Engineer: The target is a STAS domain-containing protein from Dyella.

Target sequence: MNAASAAVRIDEATPGSVRVSGELTFGNAAAALAAIGAAVGRDGRSVLDLSGITRSDSAGLACVLAVLAQSAERGRKLSVQNMPEGMHLLASVCEVEGLMV

Starting minibinder sequence: SILKKLLKEPFEKGKKLEVEDTEESLKILKELVKELRKKIKPDMTDEEIVEIMKKEAEKLVEKYKKYPKEMIEYIIVVAITIIIALIKIFRSQ

Analyst: All the structures and binding changes here are computed predictions, not laboratory measurements.

Engineer: What does K88L do, in the binder's fourth helix?

Analyst: It gives a predicted gain and becomes the parent sequence. K88 lies against target A69 and E73, forming a salt bridge with the latter. Leucine keeps both neighbours, while binder K4 takes over the salt bridge and binder V19 leaves target F26. The benefit may come from having nonpolar packing at 88 while another residue pairs with the charge.

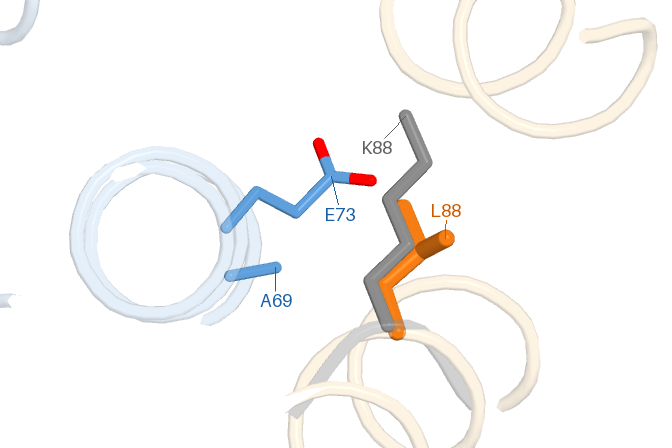
Binder mutation K88L is shown with the old side chain in gray, the new one in orange, and target A69 and E73 in blue. The close-ups each come from a single predicted structure, whose polar contacts are dashed; some don't hold up in repeat predictions, and the text doesn't count them.

Engineer: How about F11W+A85L, in helices 1 and 4?

Analyst: The predicted loss is large, so neither is kept. Binder F11 sits among target F26, A29, A30, L33, A62 and C63, and binder A85 meets target L65. The design cannot be placed reliably, so its new contacts are unknown. Both side chains grow, which suggests crowding, but this pair cannot separate their effects.

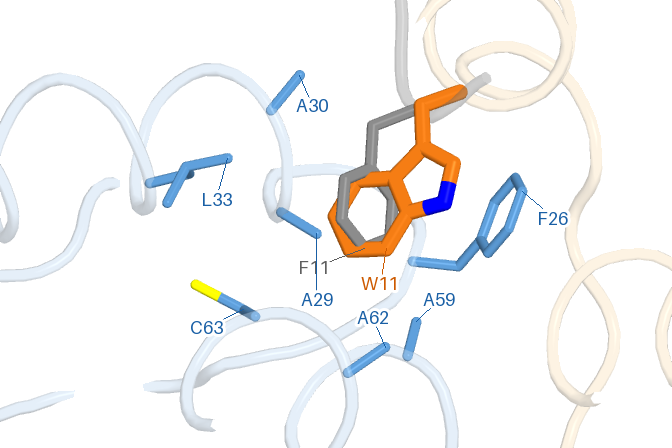
Binder F11W is shown among target F26, A29, A30, L33, A62 and C63.

Engineer: And L7K+K15A, both in helix 1?

Analyst: That brings a predicted loss, and the parent sequence stands. Lysine at 7 keeps leucine's contact with target A66 and adds a salt bridge to target E73. Position 15 only grazes target F26 with either side chain. A charged residue may suit the surface around that alanine poorly, though K15A could also be responsible.

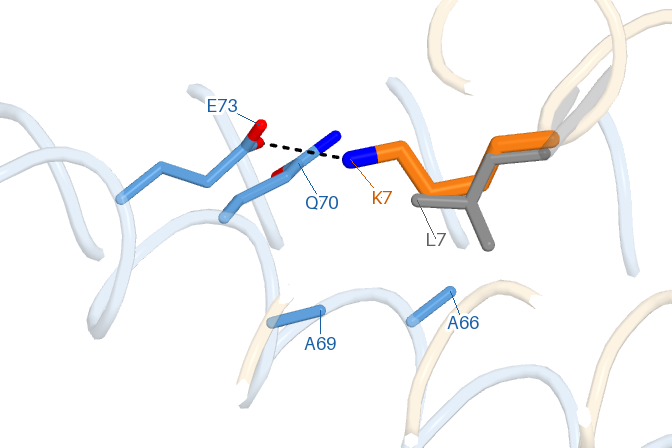
Binder L7K appears with target A66, A69, Q70 and E73.

Engineer: What happens with L7W+L88R?

Analyst: Predicted binding is about the same, so the pair is not adopted. Position 7 trades target A66 for L33. Arginine at 88 stays against target A69 and E73 and restores the salt bridge from that position. Meanwhile binder K4 stops packing against E73, and binder S92 loses its hydrogen bond to the target's A72 backbone. These changes may offset one another.

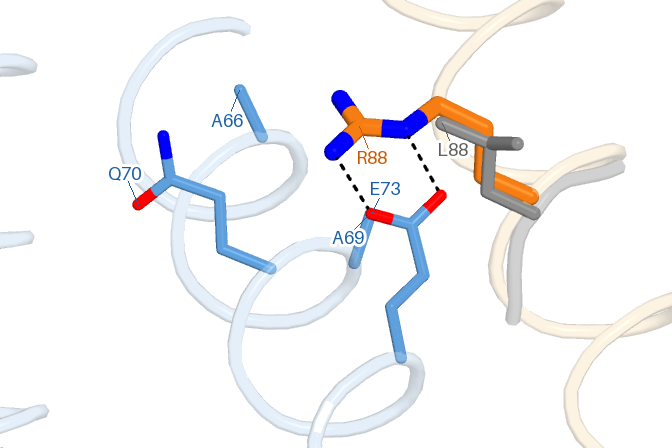
Binder L88R is drawn beside target A66, A69, Q70 and E73.

Engineer: What about L88W+S92V, toward the end of helix 4?

Analyst: It is set aside after a large predicted loss. Tryptophan keeps target A69 and E73 and also reaches Q70. Valine touches target A72 and E73 but lacks the hydroxyl with which serine can bond to the A72 backbone. The bulky ring, the missing hydrogen bond or both could be at fault.

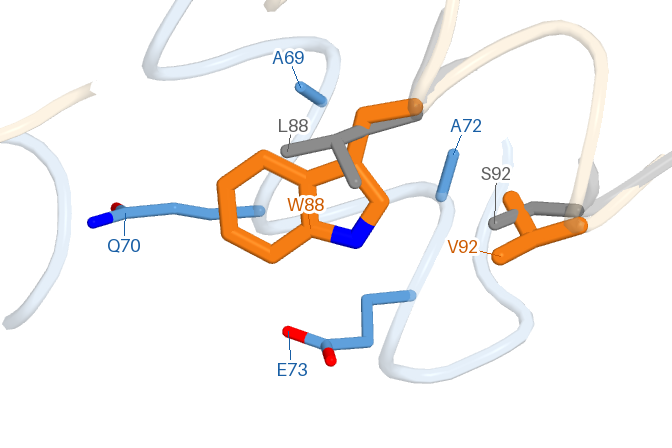
Binder L88W+S92V is shown with target A69, Q70, A72 and E73.

Engineer: How does A85L+F90A fare, in the same helix?

Analyst: This too is a large predicted loss and is dropped. In the parent sequence, A85 rests on target L65, while F90 has no consistent partner on the target. No dependable bound arrangement emerges for the mutant. A85L is shared with an earlier losing pair, which casts suspicion on it without isolating it.

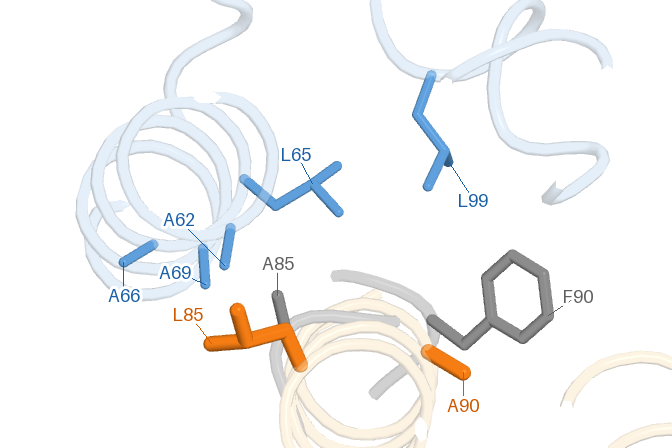
Binder A85L+F90A appears with target A62, L65, A66, A69 and L99.

Engineer: And D21G+Y74N, in the loop after helix 1 and in helix 4?

Analyst: A large loss is predicted, leaving the parent sequence as it is. Binder D21 lies against target D57 and S58 and hydrogen-bonds to the serine's backbone and side chain. Binder Y74 also bonds to that serine and meets target F26. The new contacts are too uncertain to describe, but glycine has no side chain and asparagine no ring, so the pair plausibly dismantles an anchor.

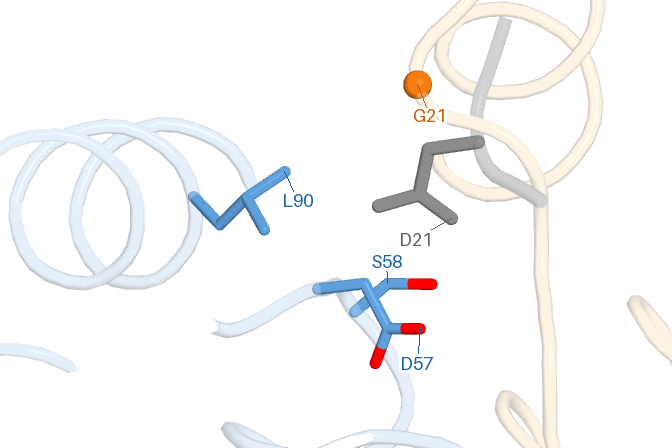
Binder D21G, laid onto the earlier design's pose, is shown with target D57, S58 and L90.

Engineer: What does R37L do, in helix 2?

Analyst: It makes no appreciable difference to predicted binding, and R37 stays. Arginine hydrogen-bonds to the backbone of target C94 and E95, whereas leucine makes no lasting contact. Those bonds seem to add little, perhaps because water can satisfy the same groups.

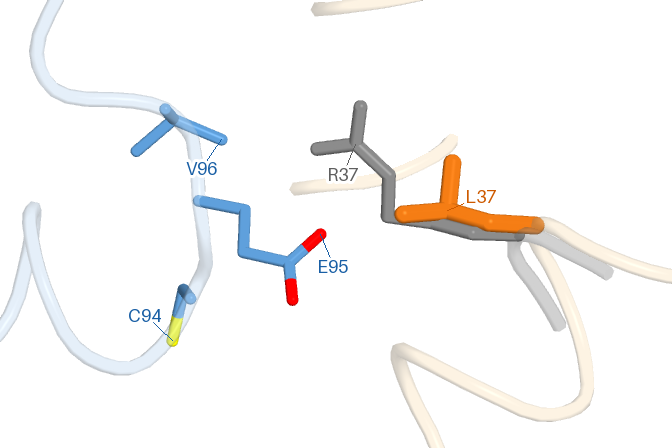
Binder R37L is drawn with target C94, E95 and V96.

Engineer: How about G14L+E23P, in helices 1 and 2?

Analyst: The pair yields a predicted gain, and both mutations enter the parent sequence. G14 just brushes target F26, while leucine lightly touches F26, A29 and A59. Neither residue at 23 steadily engages the target. Binder K15 picks up target G27, binder F11 and L17 leave F26, and binder K4 loses its salt bridge. These contacts offer no clear explanation. Leucine favors a helix more than glycine does, and proline can suit a helix's start, so either might steady the binder.

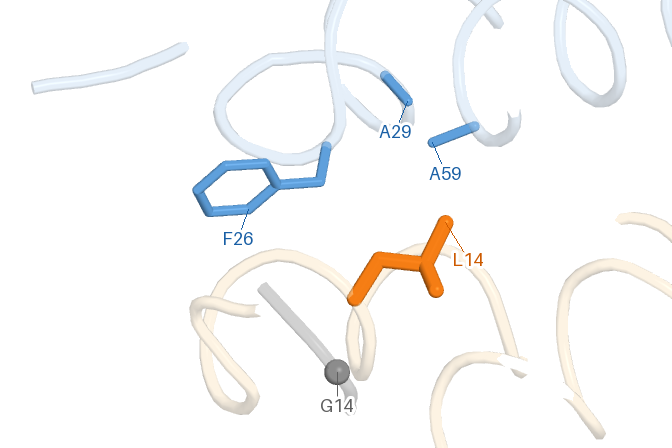
Binder G14L is shown near target F26, A29 and A59.

Engineer: What comes of K4T+L7A, early in helix 1?

Analyst: The prediction is essentially unchanged, and neither is carried forward. The shorter side chains give up K4's faint contact with target E73 and L7's packing against target A66, while binder I82 gains target A62. Both lost contacts look dispensable in this setting.

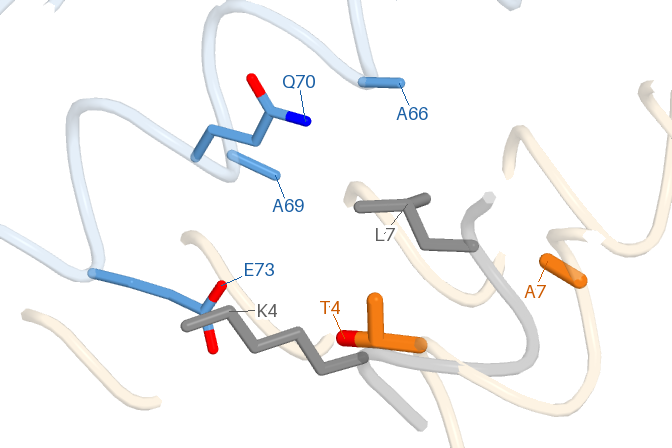
Binder K4T+L7A appears with target A66, A69, Q70 and E73.

Engineer: And E20L, in the loop between helices 1 and 2?

Analyst: The result is a large predicted loss, so E20 remains. Glutamate lies against target F26, but leucine finds no stable partner. Binder K15 also loses target G27, and binder Y74 loses its packing against target A59. A hydrophobic residue may shift this loop and disturb the surrounding interface.

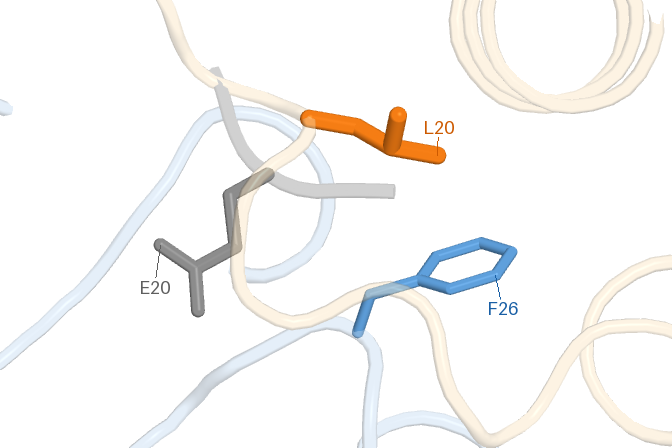
Binder E20L is drawn with target F26.

Engineer: What about Y74I?

Analyst: It shows a predicted loss, and tyrosine is retained. Y74 contacts target F26 and A59 and hydrogen-bonds to S58 and the A59 backbone. Isoleucine keeps only F26. Binder D21 also trades packing against target D57 for F26, and binder K15 leaves target G27. Tyrosine's reach and polar tip probably suit this partly polar patch better than a short, branched hydrocarbon does.

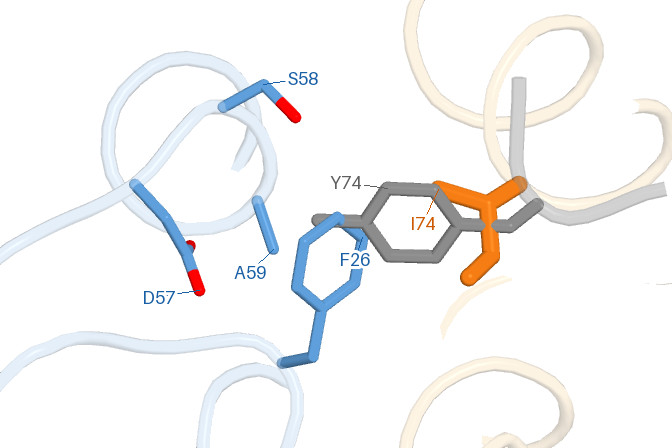
Binder Y74I is shown with target F26, D57, S58 and A59.

Engineer: How does T81A+I87V do, in helix 4?

Analyst: A gain is predicted, making this the new parent sequence. T81 presses against target A62, which alanine only skims, and position 87 has no regular target contact before or after. Binder L7, K8 and I82 gain target Q70, L33 and A62, respectively. Binder Y74 loses its bond to target S58 and its packing against A59, and binder L86 leaves target L99. A smaller residue at 81 may let the helices settle together, although I87V could contribute through the binder's own packing.

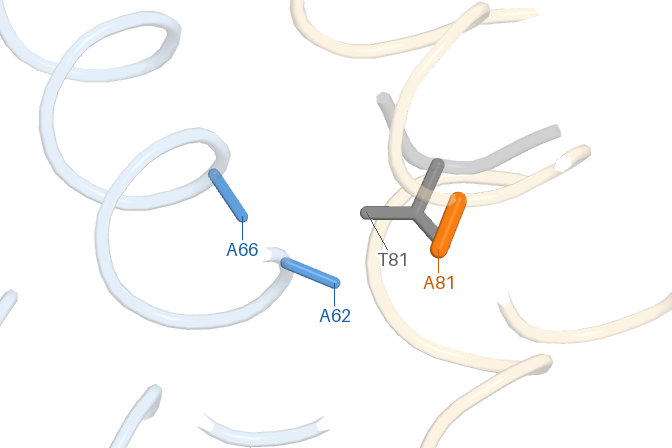
Binder T81A appears beside target A62 and A66.

Engineer: Back in the loop, what does D21E do?

Analyst: Predicted binding holds about level, so D21 stays. Glutamate preserves the packing against target D57 and S58 and the hydrogen bonds to S58, while avoiding aspartate's close approach to the negative D57. Other contacts shift, with binder V78 gaining target A59 and binder K8 losing target L33, for example. Either acid seems able to hold the serine.

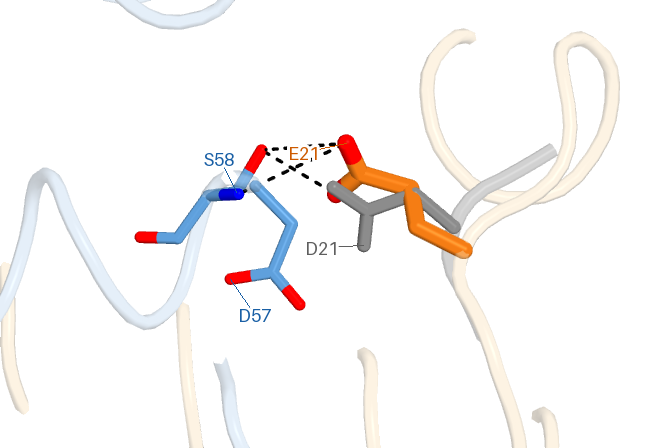
Binder D21E is drawn with target D57 and S58.

Engineer: And F11L?

Analyst: That is a predicted loss and is not kept. F11 now spans target A29, A30, L33, A62, C63 and A66. Leucine no longer reaches A62 or A66, and binder L7 loses target Q70, though binder L86 regains target L99. Phenylalanine appears to fill this hydrophobic hollow more completely. Whether tryptophan fits remains open, since it comes only with A85L.

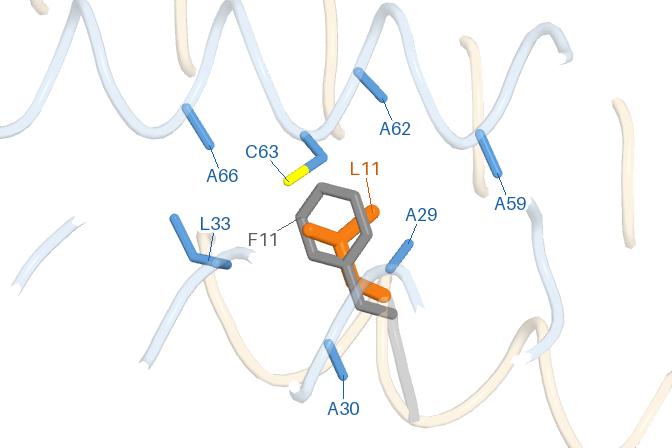
Binder F11L is shown among target A29, A30, L33, A62, C63 and A66.

Engineer: What does A85L do by itself?

Analyst: It produces a large predicted loss, so alanine stays. A85 touches target L65, and leucine extends to A66 as well. However, binder L7 loses target A66 and Q70, and binder K4 loses target E73. The larger side chain probably wedges helix 1 away from the target. This mutation could be enough to explain both earlier losses that include it, though the parent sequence differs.

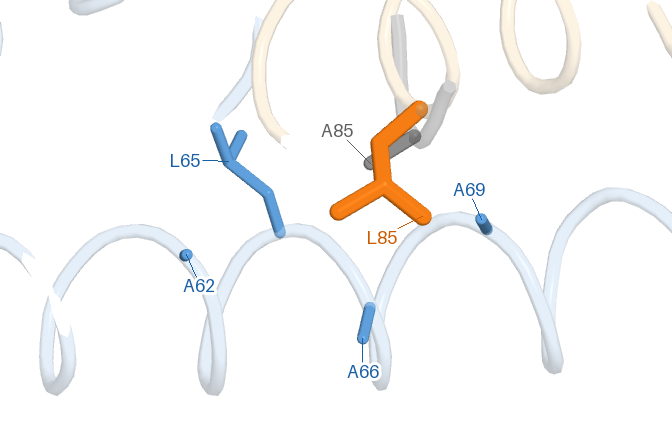
Binder A85L appears with target A62, L65, A66 and A69.

Engineer: How about its neighbour, L86I?

Analyst: There is a predicted gain, and the mutation is kept. Leucine contacts target V96, while isoleucine meets both V96 and L99. Binder I89 also gains target L99. The two isomers are the same size, so branching closer to the backbone probably fits this hydrophobic patch better.

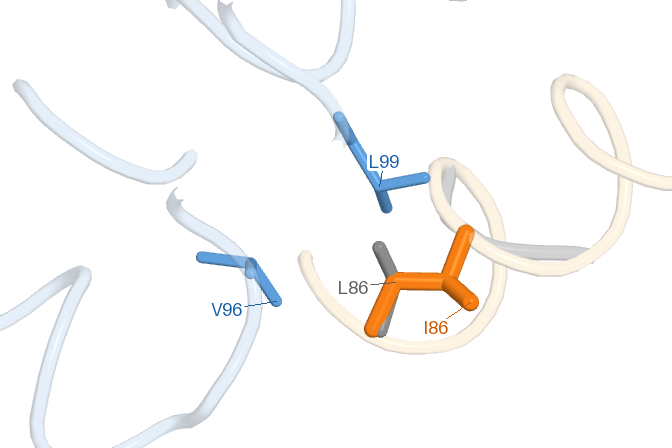
Binder L86I is drawn beside target V96 and L99.

Engineer: Which design is best overall?

Analyst: The one carrying G14L+E23P+T81A+L86I+I87V+K88L, with a large predicted gain over the start.

Its sequence is: SILKKLLKEPFEKLKKLEVEDTPESLKILKELVKELRKKIKPDMTDEEIVEIMKKEAEKLVEKYKKYPKEMIEYIIVVAIAIIIAIVLIFRSQ

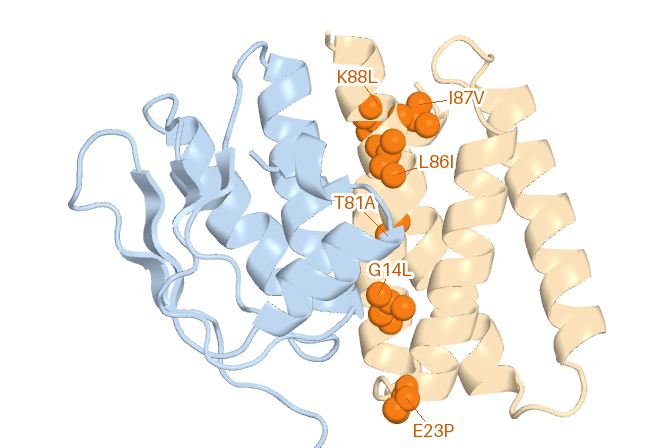
The whole final complex is shown with the target in pale blue, the binder in pale orange, and side chains that differ from the start as orange spheres.

Engineer: What does this target want from a binder, then?

Analyst: The predictions favor closely fitted nonpolar side chains against its alanine-rich helices. That means phenylalanine at binder position 11, reaching from target A29 and L33 across to A62 and A66, and a small alanine at 85, opposite target L65. Isoleucine is favored at 86, against target V96 and L99, and leucine at 88, beside target E73. Binder L14 and A81 also belong to favored designs, though each arrives with a second mutation.

Around target F26 and S58, the predictions favor more polar binder residues: glutamate at 20, either acid at 21 to hydrogen-bond with the serine, and tyrosine at 74. They argue against leucine at 11, 20 or 85, isoleucine at 74, and the pairs L7K+K15A, D21G+Y74N and L88W+S92V. Designs that add a salt bridge from 7 or 88 show no predicted gain, so the fit of a side chain appears to matter more here than an extra charge pair.